Design review of a minibinder against an Appr-1-p processing protein

The target is an Appr-1-p processing protein from Eubacteriales, possibly a single domain of it.

Target sequence: MVREITGDLLSCDADVICHQVNYYGVMGGGIAAAIRRRVLTDSQYSKYQRLCAAHGDNLLGKVQYLRCKKNRVIANVFSQRDMSTDYPAFRKCMIEVRDWAKEQGYTVAVPGRIGCGIAGGNWDTVRGILYDIFANDGDLIIVNWDKEA

Starting binder sequence: MKGHTKLSTERIGSIELRVWQKEDGSVIGVAQDLRDPAASAIFKVPSADASRREVIEAAVRAFEKKGRIEGLSPADREALRLLREAAAA

Predicted starting complex, target first:
């Protein structure tokens, strides 16, 4: 099932919040900056940076889960090849997230236009991938108007 | 970074500027404020032979692009100011 709502991604009721990350260890753009500032502790951010340093571009198509306060999970979705959205990697990552979240009984949220800012993804394409994965399997919330400073 | 060769690291105020070359020969830079790590940008560097000024100018363009697409936080604006000053020196 897919629902689209308007609101603040970081205040929604989902158990898992996904965002697209690079494998260079910086959360400087869009919702990633807000997650770094508002959600991740320095220790959790260091875990992401160490994973990037250890594995580099081998992280493409993989997901890192960070358990945060209030049992909220941040899913770092490695769907960016260098500085650009990679649609095959995004599909692979989101299938993995769906399957993992189903096993946990978790609802998943993504920001509207995930991967479509600086990374240059086409929202129609990305949204199509999300509906292909979640329309008849699992629970996804797309949270539009996710821009935070 | 696995598979990458570090070319340089420099501090400009609180900004750390890192540059390395990938196995395919492309050169990647990161500028990050060590006090506010979300004030950061990733960018391509023109070549492994790029001068210090060219690297800093690439970082400036990356923050300018960030501003056009997503807007700049106060920390982003300070990072951009420091980088512009360094490029002009």
């Amino acid at each position: 099932m897919v629902r689209e709502i308007t609101g603040d991604l970081l205040s929604c009721d989902a158990d898992v919040i996904c965002h697209q990350v690079n494998y260079y260890g910086v959360m400087g753009g869009g919702i990633a900056a807000a997650i770094r500032r508002r959600v991740l502790t320095d220790s959790q951010y260091s875990k992401y940076q160490r994973l990037c340093a250890a594995h580099g571009d081998n992280l493409l198509g993989k997901v890192q889960y960070l358990r945060c306060k209030k049992n909220r999970v941040i899913a770092n979705v490695f769907s960016q090849r260098d500085m650009s959205t990679d649609y095959p990697a995004f599909r692979k990552c989101m299938i993995e997230v769906r399957d993992w979240a189903k096993e946990q009984g978790y609802t998943v949220a993504v920001p509207g236009r995930i991967g479509c800012g600086i990374a240059g993804g086409n929202w129609d394409t990305v949204r199509g991938i999300l509906y292909d994965i979640f329309a008849n399997d699992g629970d996804l919330i797309i949270v539009n108007w996710d821009k935070e400073a | 970074m696995k598979g990458h060769t570090k070319l340089s690291t420099e501090r400009i105020g609180s900004i750390e500027l890192r540059v390395w070359q990938k196995e395919d020969g492309s050169v990647i830079g990161v500028a990050q404020d060590l006090r506010d790590p979300a004030a950061s940008a990733i960018f391509k560097v023109p070549s492994a032979d790029a001068s210090r000024r060219e690297v800093i100018e690439a970082a400036v363009r990356a923050f300018e692009k960030k501003g056009r697409i997503e807007g700049l936080s106060p920390a982003d604006r300070e990072a951009l100011r420091l980088l512009r000053e360094a490029a002009a020196a």

All structures and binding outcomes here are computer predictions, and none is a measurement.

The first candidate, p.His4Trp + p.Asp36Asn, is a poorer predicted binder than the starting design, which remains the parent sequence. On the binder's first strand, His4 only grazes target Tyr24, whereas the larger Trp lies against target Tyr23, Tyr24 and Gly56. Neutral Asn36, in a loop, gives up the salt bridge to target Arg37, and binder Gln32 and Pro37 lose hold of target Tyr45. The lost charge pair may outweigh the added aromatic contact, though the swaps are not separated here.

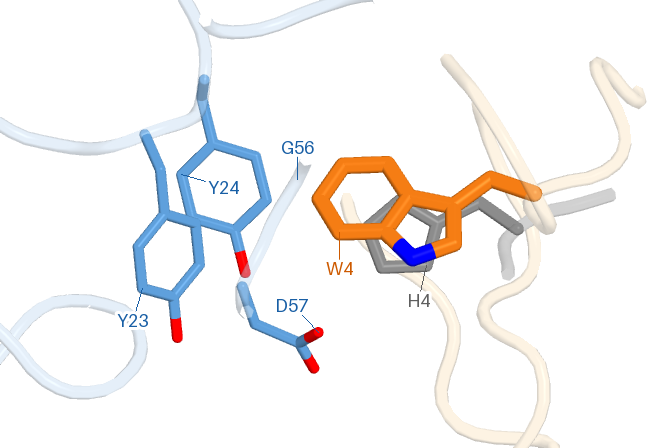
Binder swap p.His4Trp, with the old side chain in gray, the new one in orange, and target Tyr23, Tyr24, Gly56 and Asp57 in blue. Only one of the repeated predictions is pictured each time, with dashes for its possible hydrogen bonds; only those that persist from model to model count as bonds in the text.

With p.Arg18Gly + p.Ile69Met, computed binding goes down. Binder Arg18, on the second strand, has only a marginal contact with target Val26, and Gly has no lasting one. In the first helix, Ile69 rests on target Gly117 and Ile118, while Met reaches only Ile118. A branched side chain may fit this loop better, or glycine may loosen the binder's strand.

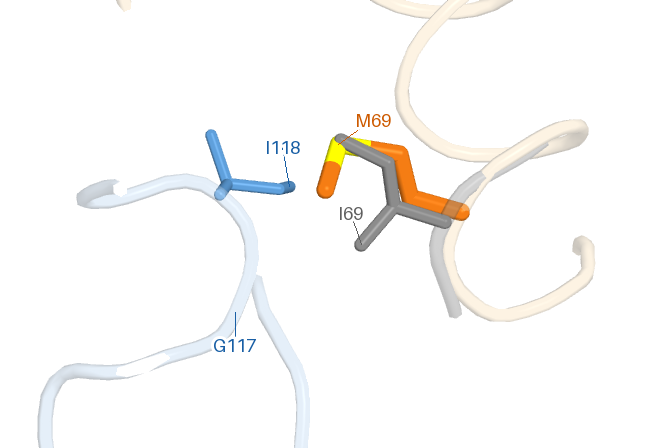
Binder swap p.Ile69Met beside target Gly117 and Ile118.

The candidate p.Ile28Val + p.Ile42Gly brings a large predicted loss, and no reliable complex emerges. In the parent sequence, Ile28 on the third strand meets target Tyr24, and Ile42 on the fourth covers target Asn22, Tyr24, Val26 and Met83. Both swaps remove nonpolar bulk from this largely hydrophobic patch. Deleting the side chain at 42 is probably the more damaging change.

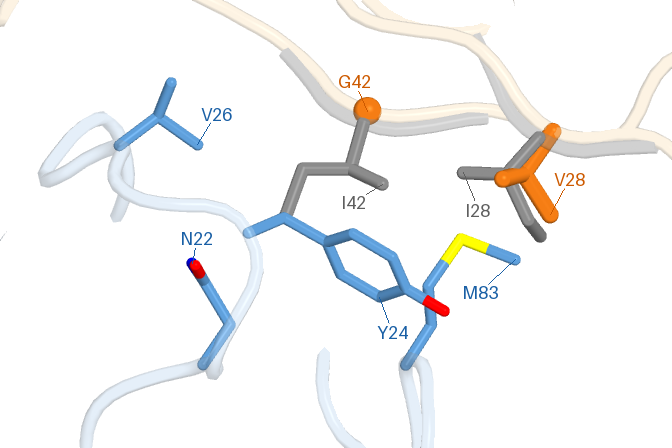
Binder swaps p.Ile42Gly and p.Ile28Val, overlaid on the parent's pose, with target Asn22, Tyr24, Val26 and Met83.

Predicted affinity is much lower for p.Met1Ala + p.Glu70Arg, which cannot be placed on the target with confidence. The parent's terminal Met1 leans on target Tyr24. Its Glu70, in the first helix, touches target Gly29 and Ile118 and hydrogen-bonds to the backbone of Gly30. Backbone NH groups in a glycine-rich loop suit a carboxylate, so a long, positive Arg is plausibly a mismatch, although trimming Met1 may also contribute.

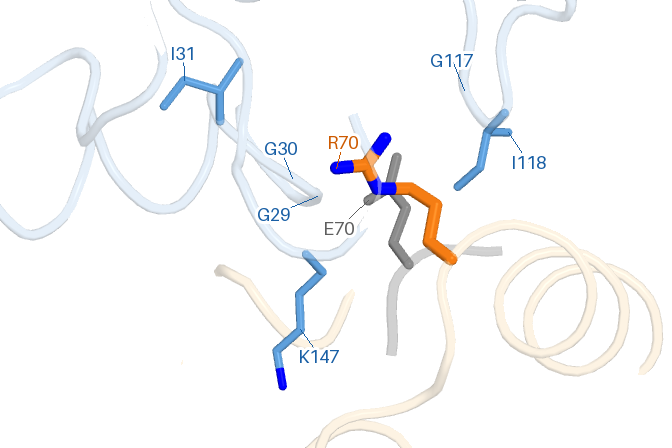
Binder swap p.Glu70Arg near target Gly29, Gly30, Ile31, Gly117, Ile118 and Lys147.

The calculation disfavors p.Arg18Gln + p.Phe43Gln. Binder position 18 loses its faint touch on target Val26, while position 43, on the fourth strand, skims target Met83 as either Phe or Gln. Nearby, binder Ser40 parts from target Val26 and binder Ala38 from target Arg36. Since neither swapped residue does much at the interface, the effect may be indirect, perhaps through weaker support for the binder's sheet.

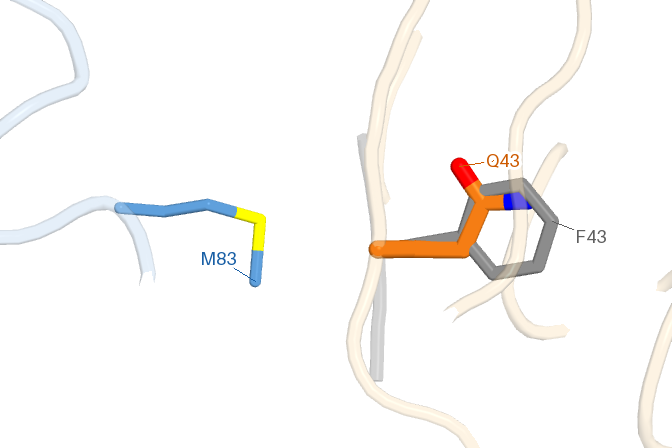
Binder swap p.Phe43Gln beside target Met83.

For p.Ser40Gln + p.Ala75Gly, computed binding falls sharply, leaving no trustworthy binding arrangement. The parent's small Ser40, on the fourth strand, sits against target Val26, and Ala75 in the second helix just brushes target Arg37. Gln may be too long for the space at 40, and Gly may destabilize the helix. Either could account for the result.

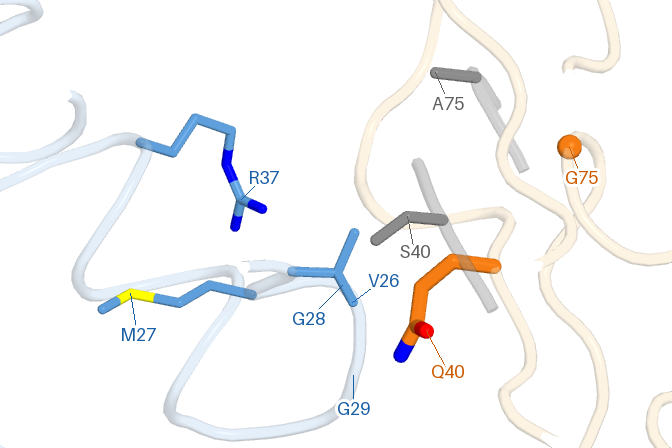
Binder swaps p.Ser40Gln and p.Ala75Gly with target Val26, Met27, Gly28, Gly29 and Arg37.

The single swap p.Ala38Asp leaves predicted affinity about level and is not carried forward. Binder Ala38, in a loop, nestles against Ala33, Arg36 and Arg37 of a target helix. Asp keeps only Arg37, with which it forms a salt bridge. However, binder Asp36 and Ser73 lose their bonds to that arginine, and binder Gln32 loses its hydrogen bond to target Tyr45. The new charge pair seems to replace existing interactions instead of adding to them.

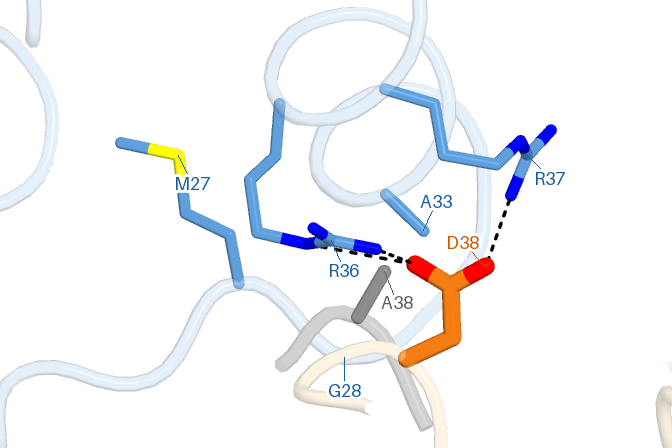
Binder swap p.Ala38Asp with target Met27, Gly28, Ala33, Arg36 and Arg37.

The candidate p.Lys44Pro is a better predicted binder and becomes the parent sequence. Position 44, on the fourth strand, lies against target Met83 both before and after. New contacts appear elsewhere, with binder Ile28 reaching target Met83, binder Lys22 settling against target Asp82, and binder Met1 meeting target Tyr23. A compact, uncharged ring probably suits methionine better than a flexible lysine does, and its rigidity may help seat this side of the sheet.

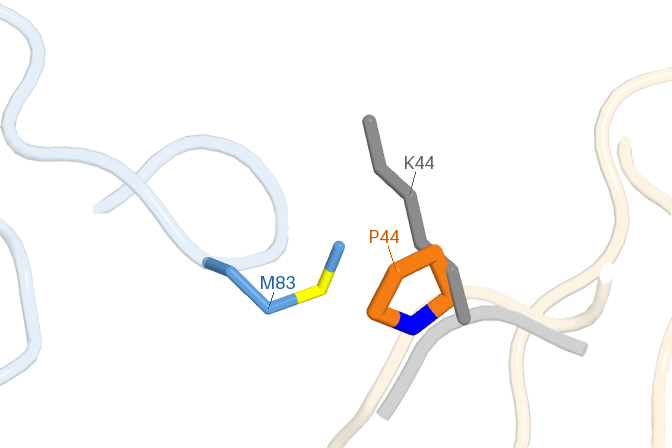
Binder swap p.Lys44Pro beside target Met83.

A predicted gain comes with p.Val55Thr + p.Glu70Asp, and both swaps join the parent sequence. Position 55, in the first helix, has no persistent target contact with either residue. Asp70 retains Glu's contacts with target Gly29 and Ile118 and its hydrogen bond to the Gly30 backbone, and now also fits closely against Gly30. The shorter acid may sit more snugly on this loop, but an indirect contribution from Thr55 cannot be excluded.

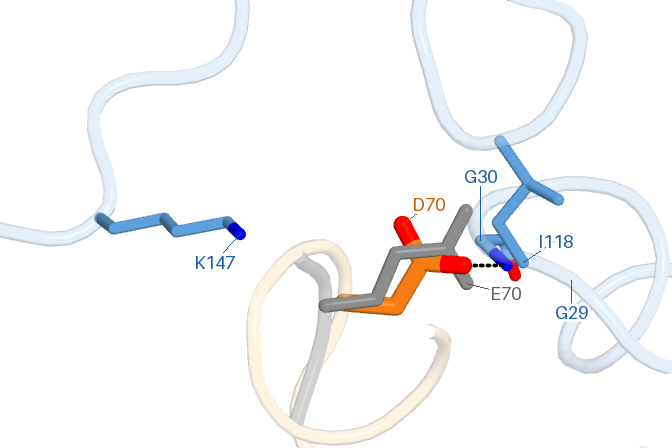
Binder swap p.Glu70Asp with target Gly29, Gly30, Ile118 and Lys147.

Tried alone, p.Asp36Asn is strongly disfavored by the calculation. The salt bridge to target Arg37 disappears, and Asn finds no stable partner. Binder Ala38 also comes away from target Arg36 and Arg37, and binder Ser73 loses its hydrogen bond to Arg37. Asn is nearly the same size as Asp, so the negative charge appears to hold this group of interactions together. That also fits the first candidate's result.

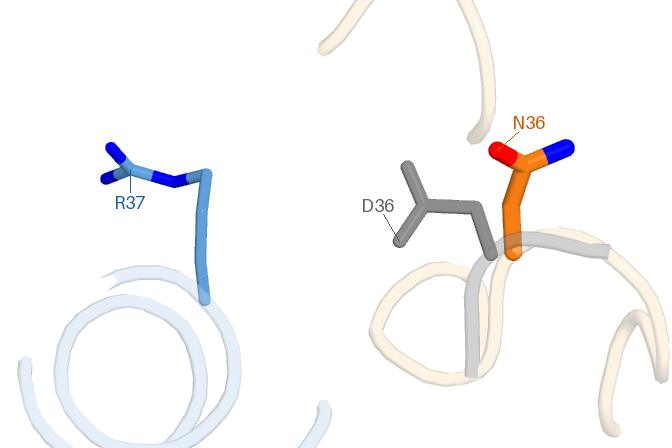
Binder swap p.Asp36Asn beside target Arg37.

Predicted affinity is higher with p.Lys2Pro + p.Ile42Leu, and the parent sequence takes both. Near the binder's N-terminus, Lys2 touches target His55 and makes a backbone hydrogen bond with target Ala53. Pro, which has no backbone NH, loses that bond and rests on target Ala54 and His55. Leu42 meets target Asn22, Tyr24 and Met83 just as Ile does, while binder Val30 leaves target Tyr24 and Val26. A stiffer terminus or a better-shaped side chain at 42 could be responsible, but the contacts do not settle it.

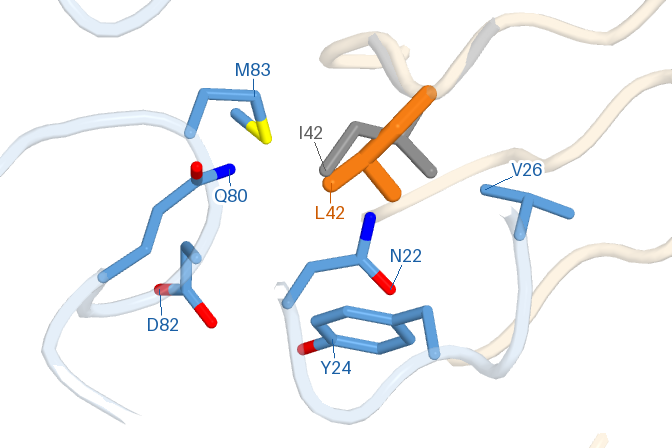
Binder swap p.Ile42Leu with target Asn22, Tyr24, Val26, Gln80, Asp82 and Met83.

The pair p.Ala38Asp + p.Asp70Tyr gives a predicted loss. Asp38 trades alanine's fit against the target helix for a salt bridge to target Arg37, again displacing the hydrogen bond from binder Ser73. Tyr70 spreads across target Gly29, Gly30, Gly117 and Ile118, and its hydrogen bond goes to the backbone of Ile118 in place of Gly30. Because p.Ala38Asp was neutral in an earlier parent, suspicion falls on Tyr70, whose broader coverage may not make up for the missing carboxylate.

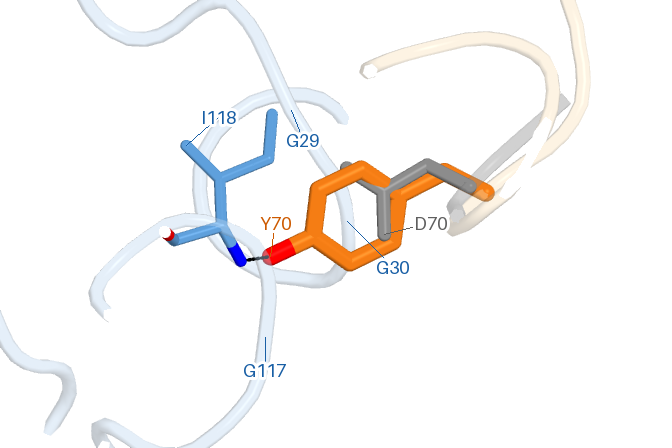
Binder swap p.Asp70Tyr with target Gly29, Gly30, Gly117 and Ile118.

With p.Phe43Glu, computed binding goes down steeply. Both side chains make only glancing contact with target Met83, so direct interactions explain little. Binder Ile28, on the neighboring strand, does lose target Asp82 and Met83. Together with the earlier candidate carrying Gln43, this suggests that Phe43 supports the binder's own fold and that polar replacements disturb the face it presents to the target.

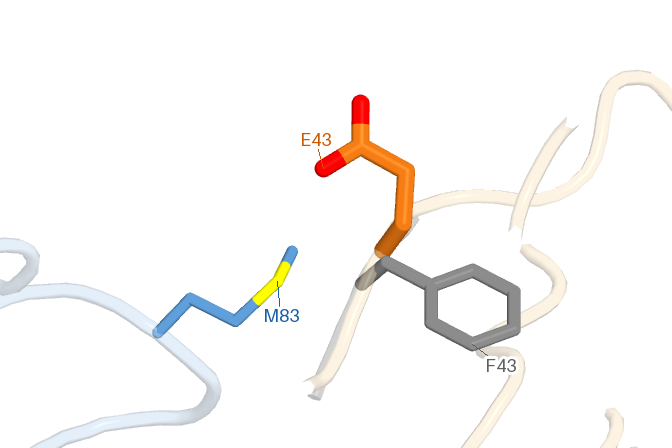
Binder swap p.Phe43Glu beside target Met83.

The candidate p.Arg18Gln + p.Gln32Arg is a poorer predicted binder. Position 18 again lets go of target Val26. On the third strand, Gln32 touches target Val26 and hydrogen-bonds to target Tyr45, while Arg keeps only the Val26 contact. Binder Trp20 also slips off target Tyr24. The missing hydrogen bond is a plausible cause, but every candidate that replaces Arg18 fares worse, so that swap may share the cost.

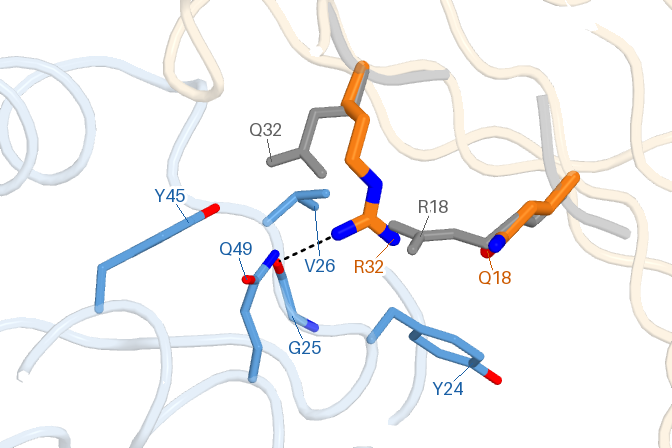
Binder swaps p.Gln32Arg and p.Arg18Gln with target Tyr24, Gly25, Val26, Tyr45 and Gln49.

Predicted affinity is lower for p.Gln32Thr + p.Ile69Asn. Thr32, apparently too short, makes no bond to target Tyr45 and scarcely reaches target Val26. Polar Asn69 keeps target Ile118 but loses Gly117, as Met did, and neighboring binder Asp70 loses target Gly29. Two separate parts of the interface thin out together, and their shares of the loss are unknown.

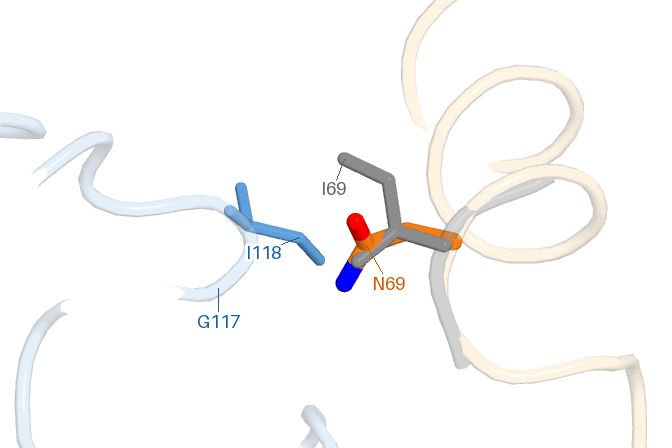
Binder swap p.Ile69Asn beside target Gly117 and Ile118.

The calculation heavily disfavors p.His4Phe + p.Ser40Ile and finds no dependable way to dock it. In the current parent sequence, His4 lies against target Tyr24 and hydrogen-bonds to it, while Ser40 touches target Val26 and hydrogen-bonds to the backbone of target Gly28. Neither new side chain can make such bonds. Ile may also crowd position 40, as Gln may have done, though neither was tried alone.

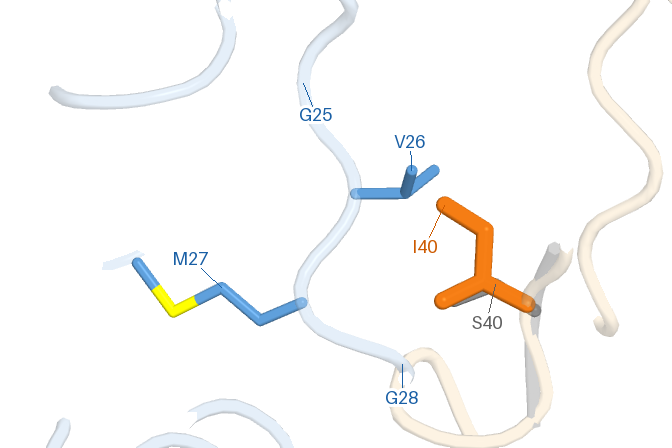
Binder swap p.Ser40Ile, overlaid on the parent's pose, with target Gly25, Val26, Met27 and Gly28.

A large predicted loss follows p.Ala38Asp + p.Asp70Asn. Asp38 touches target Ala33 and pairs with target Arg37, once more at the expense of binder Ser73's hydrogen bond. Asn70 loses target Gly29 and Gly30, including the backbone hydrogen bond, and touches only Ile118. Given the earlier neutral result for Asp38, the likelier cause is the lost charge at 70, in line with the candidates carrying Arg and Tyr there.

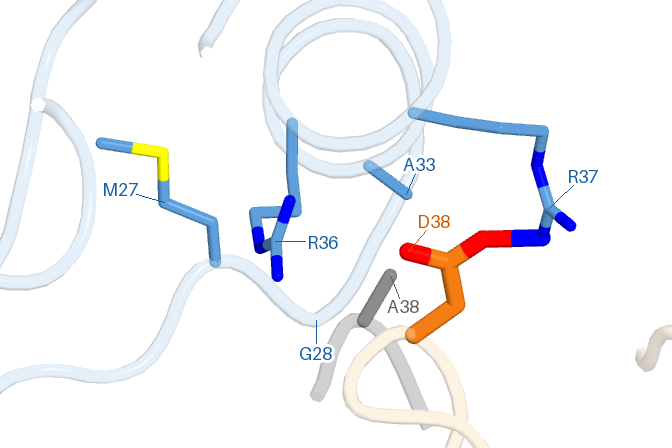
Binder swap p.Ala38Asp with target Met27, Gly28, Ala33, Arg36 and Arg37.

The candidate p.Ala38His is a far poorer predicted binder, with no credible modelled complex. Alanine's methyl group fits against target Ala33, Arg36 and Arg37, where an imidazole ring probably lacks room. Asp is smaller than His and can compensate by pairing with Arg37, which may be why it was tolerated on its own.

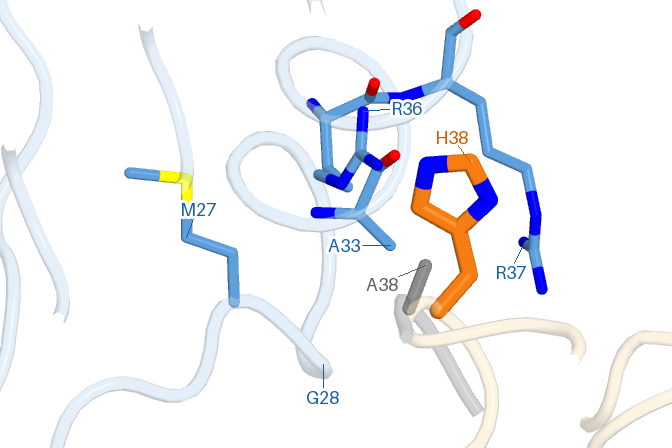
Binder swap p.Ala38His, overlaid on the parent's pose, with target Met27, Gly28, Ala33, Arg36 and Arg37.

The best design overall carries p.Lys2Pro + p.Ile42Leu + p.Lys44Pro + p.Val55Thr + p.Glu70Asp. It is a far better predicted binder than the starting design, and its interface is modelled with confidence.

Final binder sequence: MPGHTKLSTERIGSIELRVWQKEDGSVIGVAQDLRDPAASALFPVPSADASRRETIEAAVRAFEKKGRIDGLSPADREALRLLREAAAA

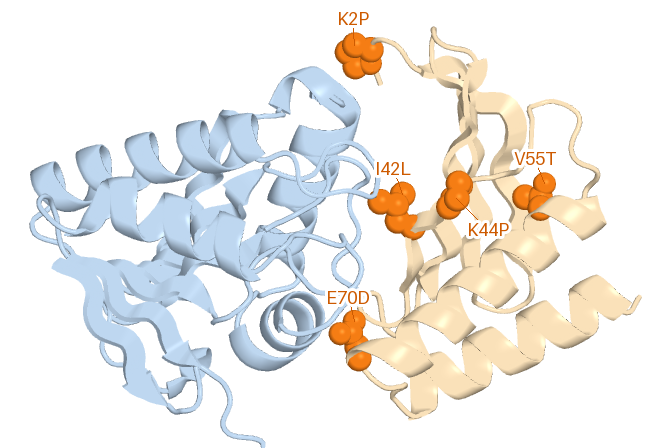
The whole final complex, with the target in pale blue, the binder in pale orange and the side chains that differ from the start as orange spheres.

On this target, the predictions favor acidic binder residues at two sites. Asp36 pairs with target Arg37, supported by binder Ser73, and even the conservative change to Asn is costly. Asp70 meets the target's glycine-rich loop at Gly29 and Gly30, where candidates carrying a neutral, aromatic or positive residue all fare worse, though always alongside another swap.

The patch around target Tyr24 and Met83 favors nonpolar cover from binder Ile28, Leu42 and Pro44, with Met1, His4 and Trp20 also gathered around Tyr24. Pro44 is the only gain traced to a single swap. At the edges, the best design has Pro2 against target Ala54 and His55, Lys22 paired with target Asp82, Gln32 bonded to target Tyr45, and hydrophobic Ile69 on target Gly117 and Ile118.

The predictions also favor small side chains where the surfaces come close, with Ala at binder position 38 and Ser at 40. They argue against adding bulk there, stripping the side chain from 42, or making Phe43 polar despite its slight contact with the target. An extra acid at 38 brings no predicted benefit, apparently because it competes for an arginine that the binder already engages.